Scientist: The site on this penicillinase repressor features a tryptophan, in a loop just past a helix. Here are the target and a nanobody against it, each numbered sequentially along its chain.

Target: MARVRGFGELEANIMDRLWNRDPETDATVRDIFDQLSVERHIAYTTVMSTMDNLHGKGWLSRERDGKAYRYRPTMTREQHSARLMLEALSGGGRSEAVLSHFVAQIDAAESADLRAALRRLARKSSRK

Starting nanobody: EVQLVESGGGLVQAGGSLRLSCVASGIDLRLSAIAWYRQPPGNERDWVATILFDGSNYADSVKGRFTVSRDNAKNTLYLQMNSLEPEDTATYYCWDLYNKIWGQGTLVTVSS

Backbone model:
Amino acid sequence: MARVRGFGELEANIMDRLWNRDPETDATVRDIFDQLSVERHIAYTTVMSTMDNLHGKGWLSRERDGKAYRYRPTMTREQHSARLMLEALSGGGRSEAVLSHFVAQIDAAESADLRAALRRLARKSSRK
Amino acid sequence: EVQLVESGGGLVQAGGSLRLSCVASGIDLRLSAIAWYRQPPGNERDWVATILFDGSNYADSVKGRFTVSRDNAKNTLYLQMNSLEPEDTATYYCWDLYNKIWGQGTLVTVSS
Repeated sequence: MARVRGFGELEANIMDRLWNRDPETDATVRDIFDQLSVERHIAYTTVMSTMDNLHGKGWLSRERDGKAYRYRPTMTREQHSARLMLEALSGGGRSEAVLSHFVAQIDAAESADLRAALRRLARKSSRK
Repeated sequence: EVQLVESGGGLVQAGGSLRLSCVASGIDLRLSAIAWYRQPPGNERDWVATILFDGSNYADSVKGRFTVSRDNAKNTLYLQMNSLEPEDTATYYCWDLYNKIWGQGTLVTVSS
């Protein structure tokens, strides 16, 4: 899904491309423009201004390399997704009820991942 | 009533250290993603670091020299700046990425 909560359509597409790259690689405006141009009609300057805005909003870091900036995300897709989950839990009513509905809808693999994460948290607490 | 207030800036010699504070009001720090930015004189704001509940990220130019941390009891975020260089001279701002709020900034001047 290209649309991510808190982003406009183009911003979400750009973030998705950057998040799909290896974590240690960065990208120029040209790199992202070339990827997007395969799928849609878009101006280079529109991609450039959108990436500059994402940098100004804190979603991208950048470093100057000669005449071009190289961009990378300031957080992972998973870090952003976890924050969205916590926001929904905090603002969505009683947390017990929200969690009850959540666990009723997750699949077996997600349930296993959740149980593993909780076991790791419990082991950290018992080492005190 | 969401507000960010930076403090701790000042004049420091190259090689020295400073600790900046960002006091957050009306913000749940579990939900926050606070970034430090800096604006050198006559230049654009550049990202420095972001602190999340479960991690942090740094610009390449400051890795190993700057550290972000938080004190939840004081609802305050910190930027510890070590091994300062004249190029670190800037006004430093904190930015709440999700609430889209800037602080007012605090000036750091690093003399050679």

Colleague: That is the target's Trp59. Every structure and effect here is computed, not measured, and comes from comparing predicted interfaces. Each design is judged against its parent, the best so far.

Scientist: What happens with the nanobody mutations Asp54 to Ser, Asn57 to Gln and Tyr98 to Glu?

Colleague: Computed binding goes down, and no reliable pose emerges. In the parent, CDR3's Tyr98 lies against the target's Trp59, His80 and Arg83, hydrogen-bonding to His80. In CDR2, Asn57 bonds to the backbone of target Thr74, while Asp54 only grazes Gln79. Losing the ring may matter, but the mutations can't be separated.

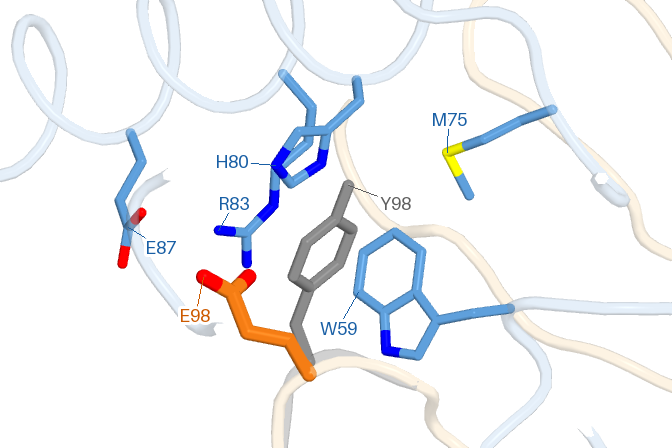
Tyr98 to Glu, overlaid on the parent's pose, with the old side chain gray, the new one orange, and target Trp59, His80 and Arg83 blue. These views use one predicted model apiece and draw its polar contacts as dashes; the description keeps to bonds found in a majority of the models.

Scientist: And Trp95 to Gln with Tyr98 to Met?

Colleague: That design ranks lower, with an uncertain pose. CDR3's Trp95 rests against target Lys57 and hydrogen-bonds to its backbone. Both replacements swap a broad ring for a flexible chain, which probably covers less surface.

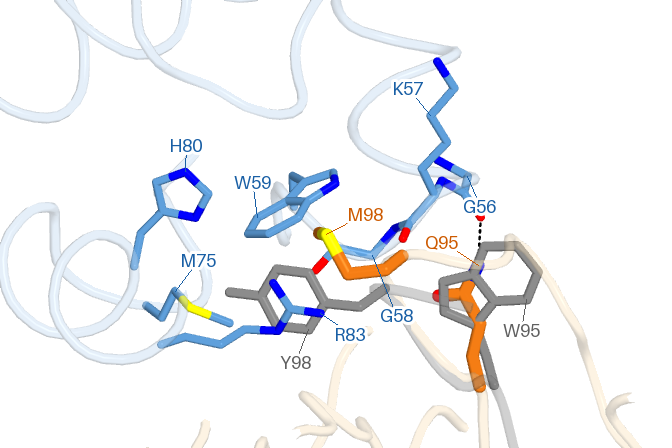
Trp95 to Gln and Tyr98 to Met, near target Lys57, Trp59 and His80.

Scientist: What about Arg30 to His with Tyr98 to Leu?

Colleague: The pair is expected to hurt, and the model can't place the nanobody confidently. CDR1's Arg30 reaches the target's Leu86 and hydrogen-bonds to Ser90. Histidine is shorter, and leucine lacks tyrosine's hydroxyl, so either could be responsible.

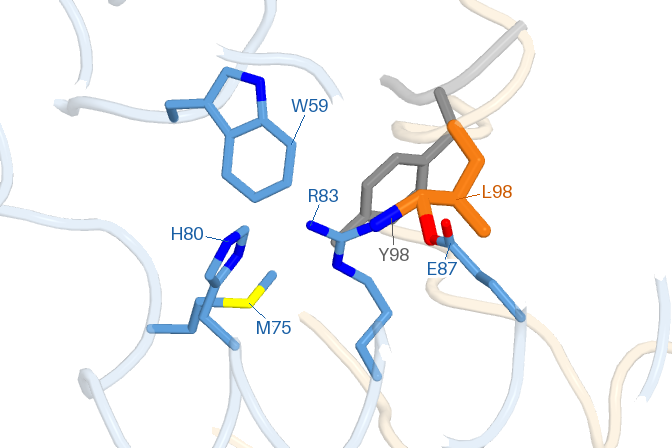
Tyr98 to Leu, beside target Trp59, His80 and Arg83.

Scientist: How do Leu52 to Ser, Ala59 to His and Trp95 to Tyr fare?

Colleague: They are predicted to impair binding, again without a dependable pose. In CDR2, Leu52 covers target Met75 and Gln79, and Ala59 just brushes Glu63. Serine gives up nonpolar surface, though that is only one candidate cause. The starting nanobody remains the parent.

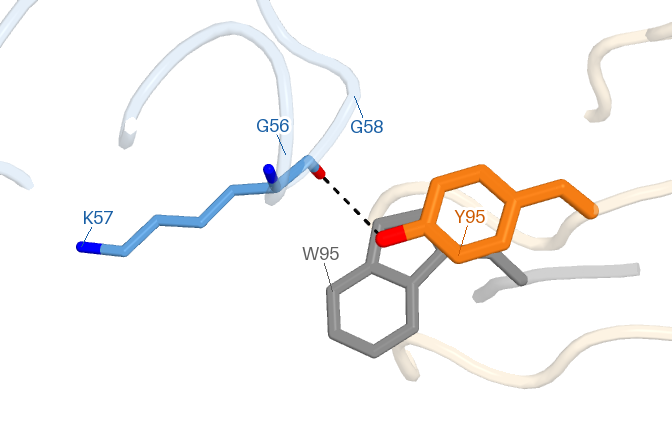
Trp95 to Tyr, beside target Gly56, Lys57 and Gly58.

Scientist: Leu97 to Ile, alone?

Colleague: Computed binding goes up. Both side chains sit against the target's Gly58 and Trp59, so the contacts don't explain it. Isoleucine branches closer to the backbone and may fit more snugly. Ile97 is carried forward.

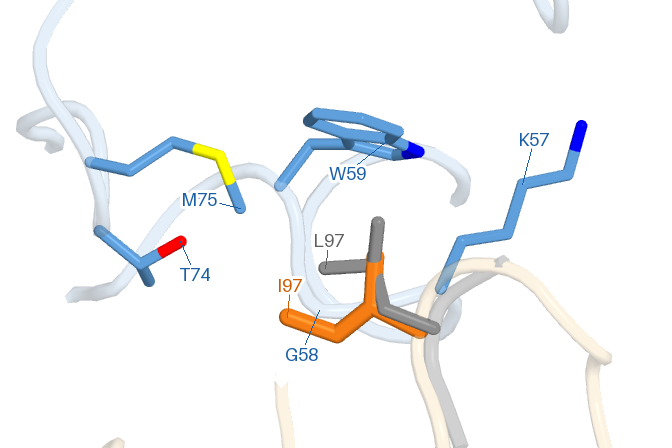
Leu97 to Ile, beside target Gly58 and Trp59.

Scientist: Then Leu31 to Ile, with Ile97 back to Leu?

Colleague: This one ranks lower. CDR1's residue 31 keeps its backbone hydrogen bond to target Arg83 and its contact with Leu86, but loses Glu87. Residue 97 keeps its neighbors, yet undoing the previous gain could account for the drop by itself.

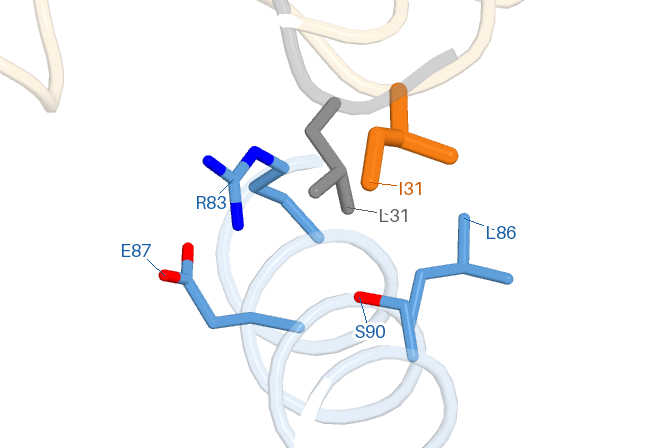
Leu31 to Ile, near target Arg83, Leu86 and Glu87.

Scientist: What does Ala59 to Val with Trp95 to Tyr do?

Colleague: Together they are predicted to improve binding. Val59 settles against target Glu63, which alanine hardly reaches. Tyr95 still leans on Lys57, without the backbone bond, so that bond seems dispensable. Neither gets sole credit, and both join the parent.

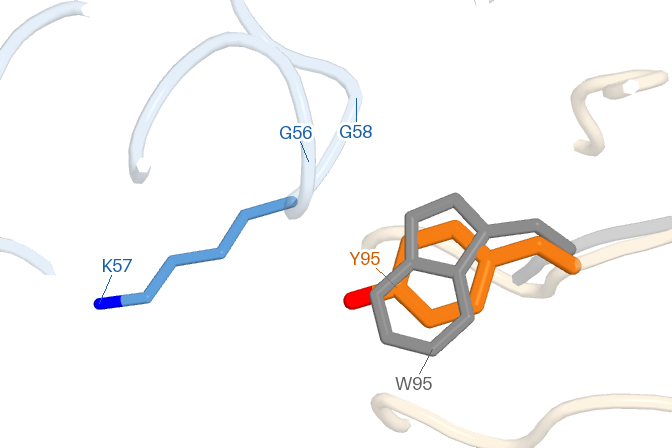
Trp95 to Tyr, shown with target Gly56, Lys57 and Gly58.

Scientist: Suppose we combine Ala33 to Pro, Asn57 to Lys and Asn99 to Glu?

Colleague: The design is far less likely to bind, by the model, and has no trustworthy pose. In the parent, CDR1's Ala33 skims target Met75, Asn57 bonds to the Thr74 backbone, and CDR3's Asn99 has no stable partner. This design alone can't assign blame.

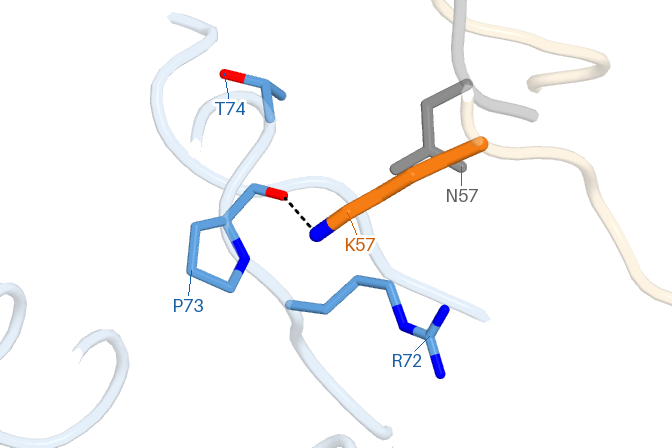
Asn57 to Lys, near target Arg72, Pro73 and Thr74.

Scientist: And Asn57 to Lys by itself?

Colleague: Computed binding goes down sharply. Lysine touches target Thr74, but its hydrogen bond moves to the backbone of Pro73. Arg30 also regains its bond to Ser90, which had lapsed in the parent, without rescuing the design. A short, neutral amide apparently suits this stretch of backbone better than a long, charged chain.

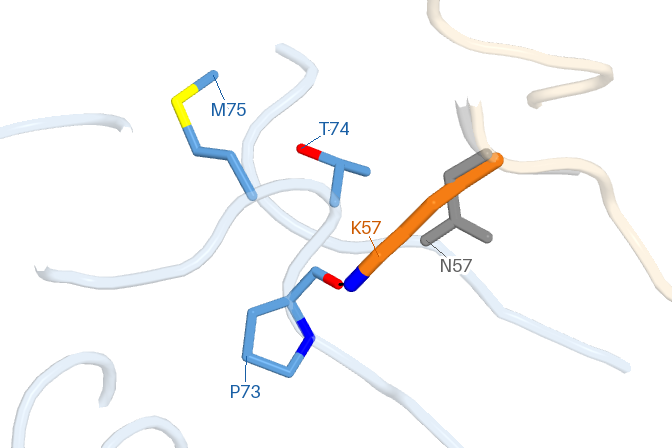
Asn57 to Lys, beside target Pro73, Thr74 and Met75.

Scientist: What about Arg30 to Gly?

Colleague: It ranks far lower. Glycine loses the contact with target Leu86, although the nanobody's Phe53 now meets that residue. Arginine's long stem probably supplies useful packing, and glycine may also loosen CDR1.

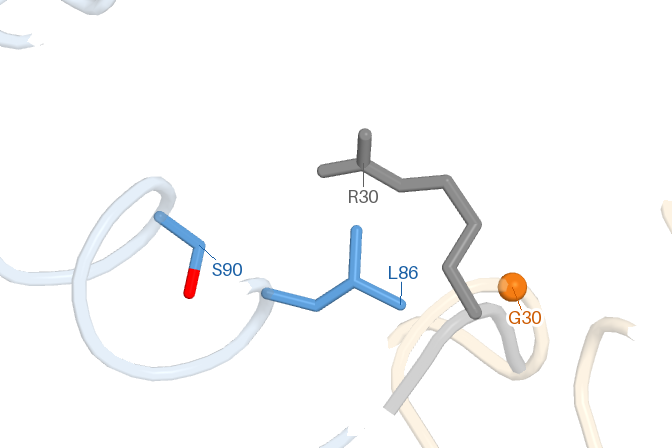
Arg30 to Gly, near target Leu86 and Ser90.

Scientist: And Arg30 to Gly, Ser32 to Ala and Asn57 to Lys together?

Colleague: They are expected to hurt badly, and the pose is unresolved. The mutations at 30 and 57 are each costly alone, so we learn little about CDR1's Ser32, which has no lasting target contact in the parent.

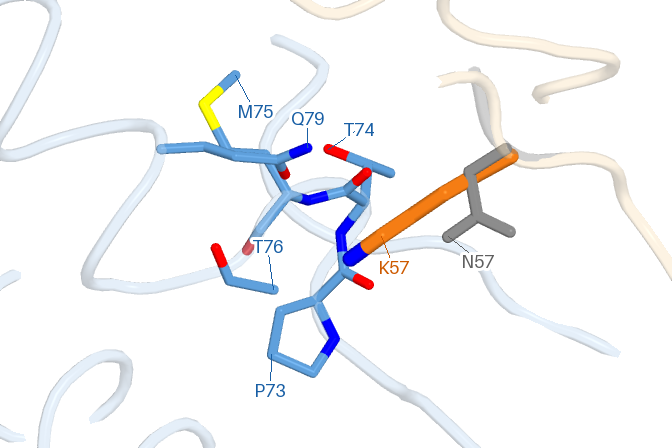
Asn57 to Lys, overlaid on the parent's pose near target Pro73, Thr74 and Met75.

Scientist: How does Ala33 to Pro do alone?

Colleague: It is predicted to impair binding severely. Proline presses on target Met75 more than alanine does, and Ile97 picks up Met75 too, so lost contact isn't the explanation. Proline restricts the backbone and removes its amide hydrogen, which may distort the end of CDR1.

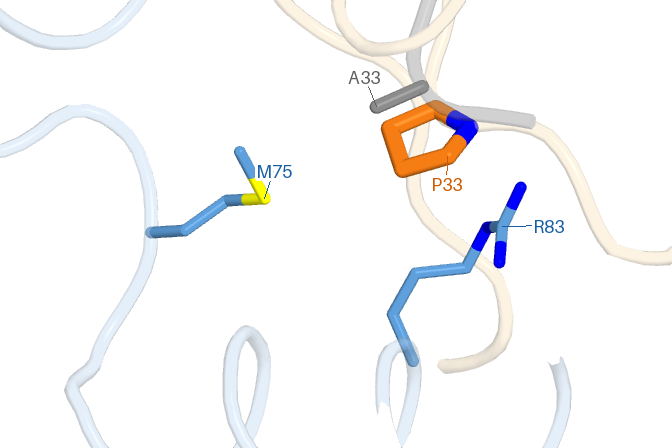
Ala33 to Pro, near target Met75 and Arg83.

Scientist: What if Ser32 to Ala accompanies Ala33 to Pro?

Colleague: That also ranks far below the parent. Ala32 only brushes target Arg83, while Pro33 and Ile97 again meet Met75. Whatever proline disturbs, the neighboring alanine doesn't appear to repair.

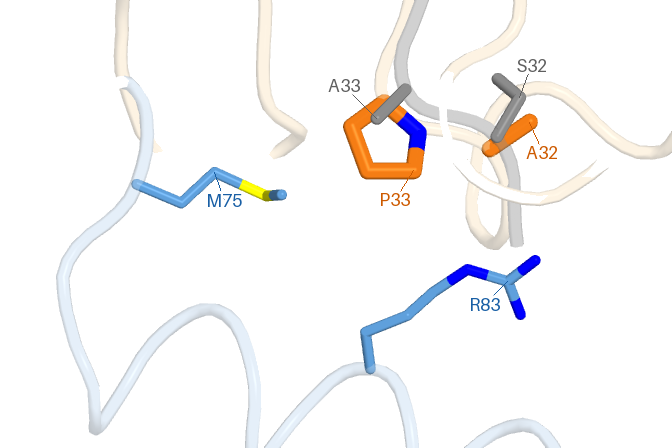
Ser32 to Ala and Ala33 to Pro, near target Met75 and Arg83.

Scientist: Ile97 to Tyr?

Colleague: Computed binding falls steeply, leaving no convincing pose. Both leucine and isoleucine fit against the target's Gly58 and Trp59, so the space probably takes a compact aliphatic group but not a long ring.

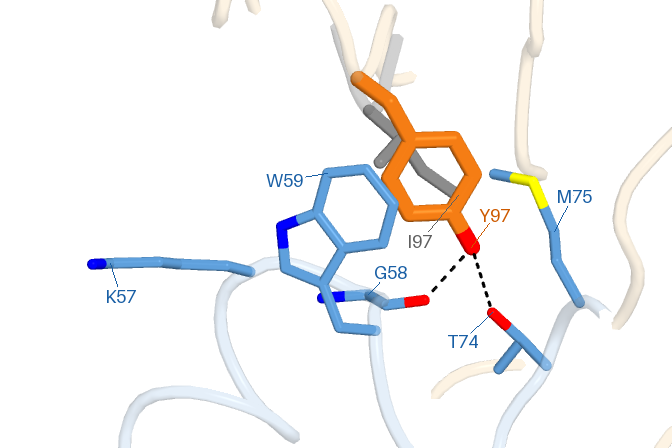
Ile97 to Tyr, beside target Gly58, Trp59 and Met75.

Scientist: And Tyr98 to Ser?

Colleague: By the model, it is much less likely to bind, and its placement is uncertain. The parent's tyrosine spans target Trp59, Met75, His80 and Arg83, and bonds to His80. Serine keeps a hydroxyl but has neither the reach nor the ring. This isolates position 98, and suggests why the designs with Glu, Met or Leu there also rank lower.

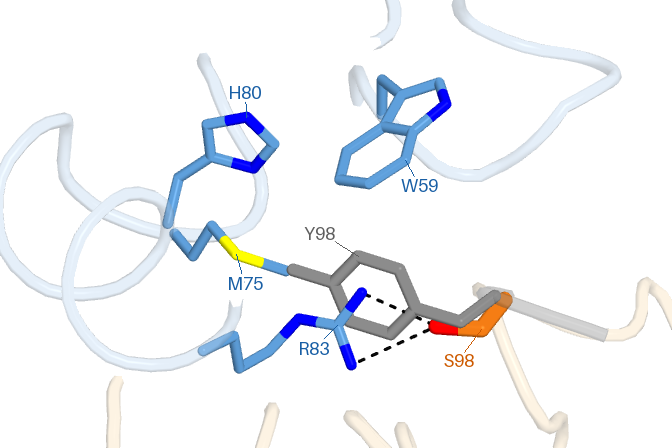
Tyr98 to Ser, among target Trp59, Met75, His80 and Arg83.

Scientist: What about Gly55 to Ser, Tyr95 to Leu and Lys100 to Glu?

Colleague: The design ranks higher, and all three are kept. In CDR2, Ser55 hydrogen-bonds to target Gln79, where glycine has no consistent contact. Leu95 maintains the packing on Lys57, so a ring seems unnecessary there. CDR3's Glu100 barely reaches Lys57, unlike the old lysine, which has no steady partner, and the charge reversal may suit that positive neighbor. Elsewhere, the nanobody's Tyr37 gains contact with Gly58, Asp46 a hydrogen bond to His55, and Ile97 contact with Met75. The credit can't be divided.

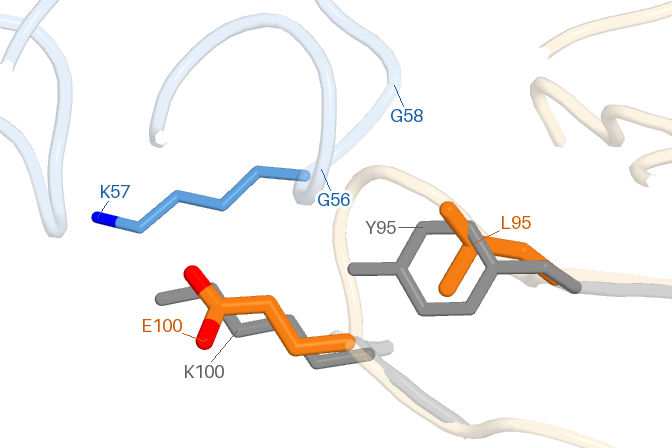
Tyr95 to Leu and Lys100 to Glu, near target Gly56, Lys57 and Gly58.

Scientist: Which design is best overall?

Colleague: That last one, which ranks far above the start and has a confidently predicted interface. It carries Ser55, Val59, Leu95, Ile97 and Glu100: EVQLVESGGGLVQAGGSLRLSCVASGIDLRLSAIAWYRQPPGNERDWVATILFDSSNYVDSVKGRFTVSRDNAKNTLYLQMNSLEPEDTATYYCLDIYNEIWGQGTLVTVSS

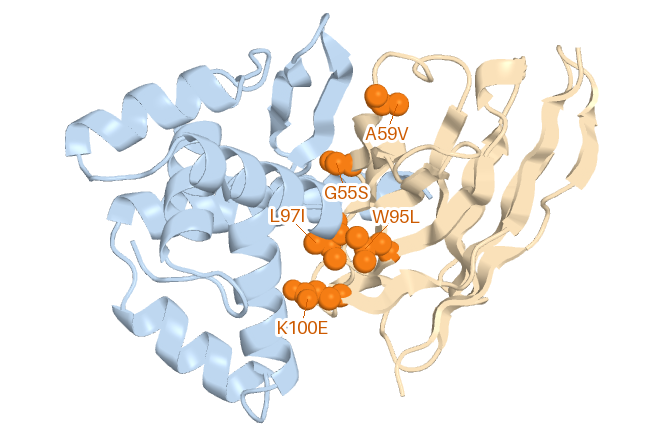
The final complex, with the target pale blue, the nanobody pale orange, and side chains that differ from the start as orange spheres.

Scientist: So what does this target want from a binder?

Colleague: The predictions favor tyrosine at nanobody position 98, covering the target's Trp59, Met75, His80 and Arg83, with a compact isoleucine at 97 against Gly58 and Trp59. They favor Asn57 for the target's Thr74 backbone, alanine at 33, and arginine over glycine at 30, although Arg30 shows no steady contact in the final model.

Less certainly, because they arrive in combination, they favor Leu95 on the target's Lys57, Val59 on Glu63, Ser55 bonding to Gln79, and Glu100. The nanobody's Leu31, Leu52 and Phe53 cover the helix running from Gln79 to Leu86. Its framework contributes too, with Tyr37 and Trp47 bonding to the target's His55, and Glu44 and Asp46 pairing with Arg62.

The predictions argue against stripping the ring from nanobody position 98, or placing tyrosine at 97, lysine at 57, glycine at 30 or proline at 33, even where the mutation adds a contact.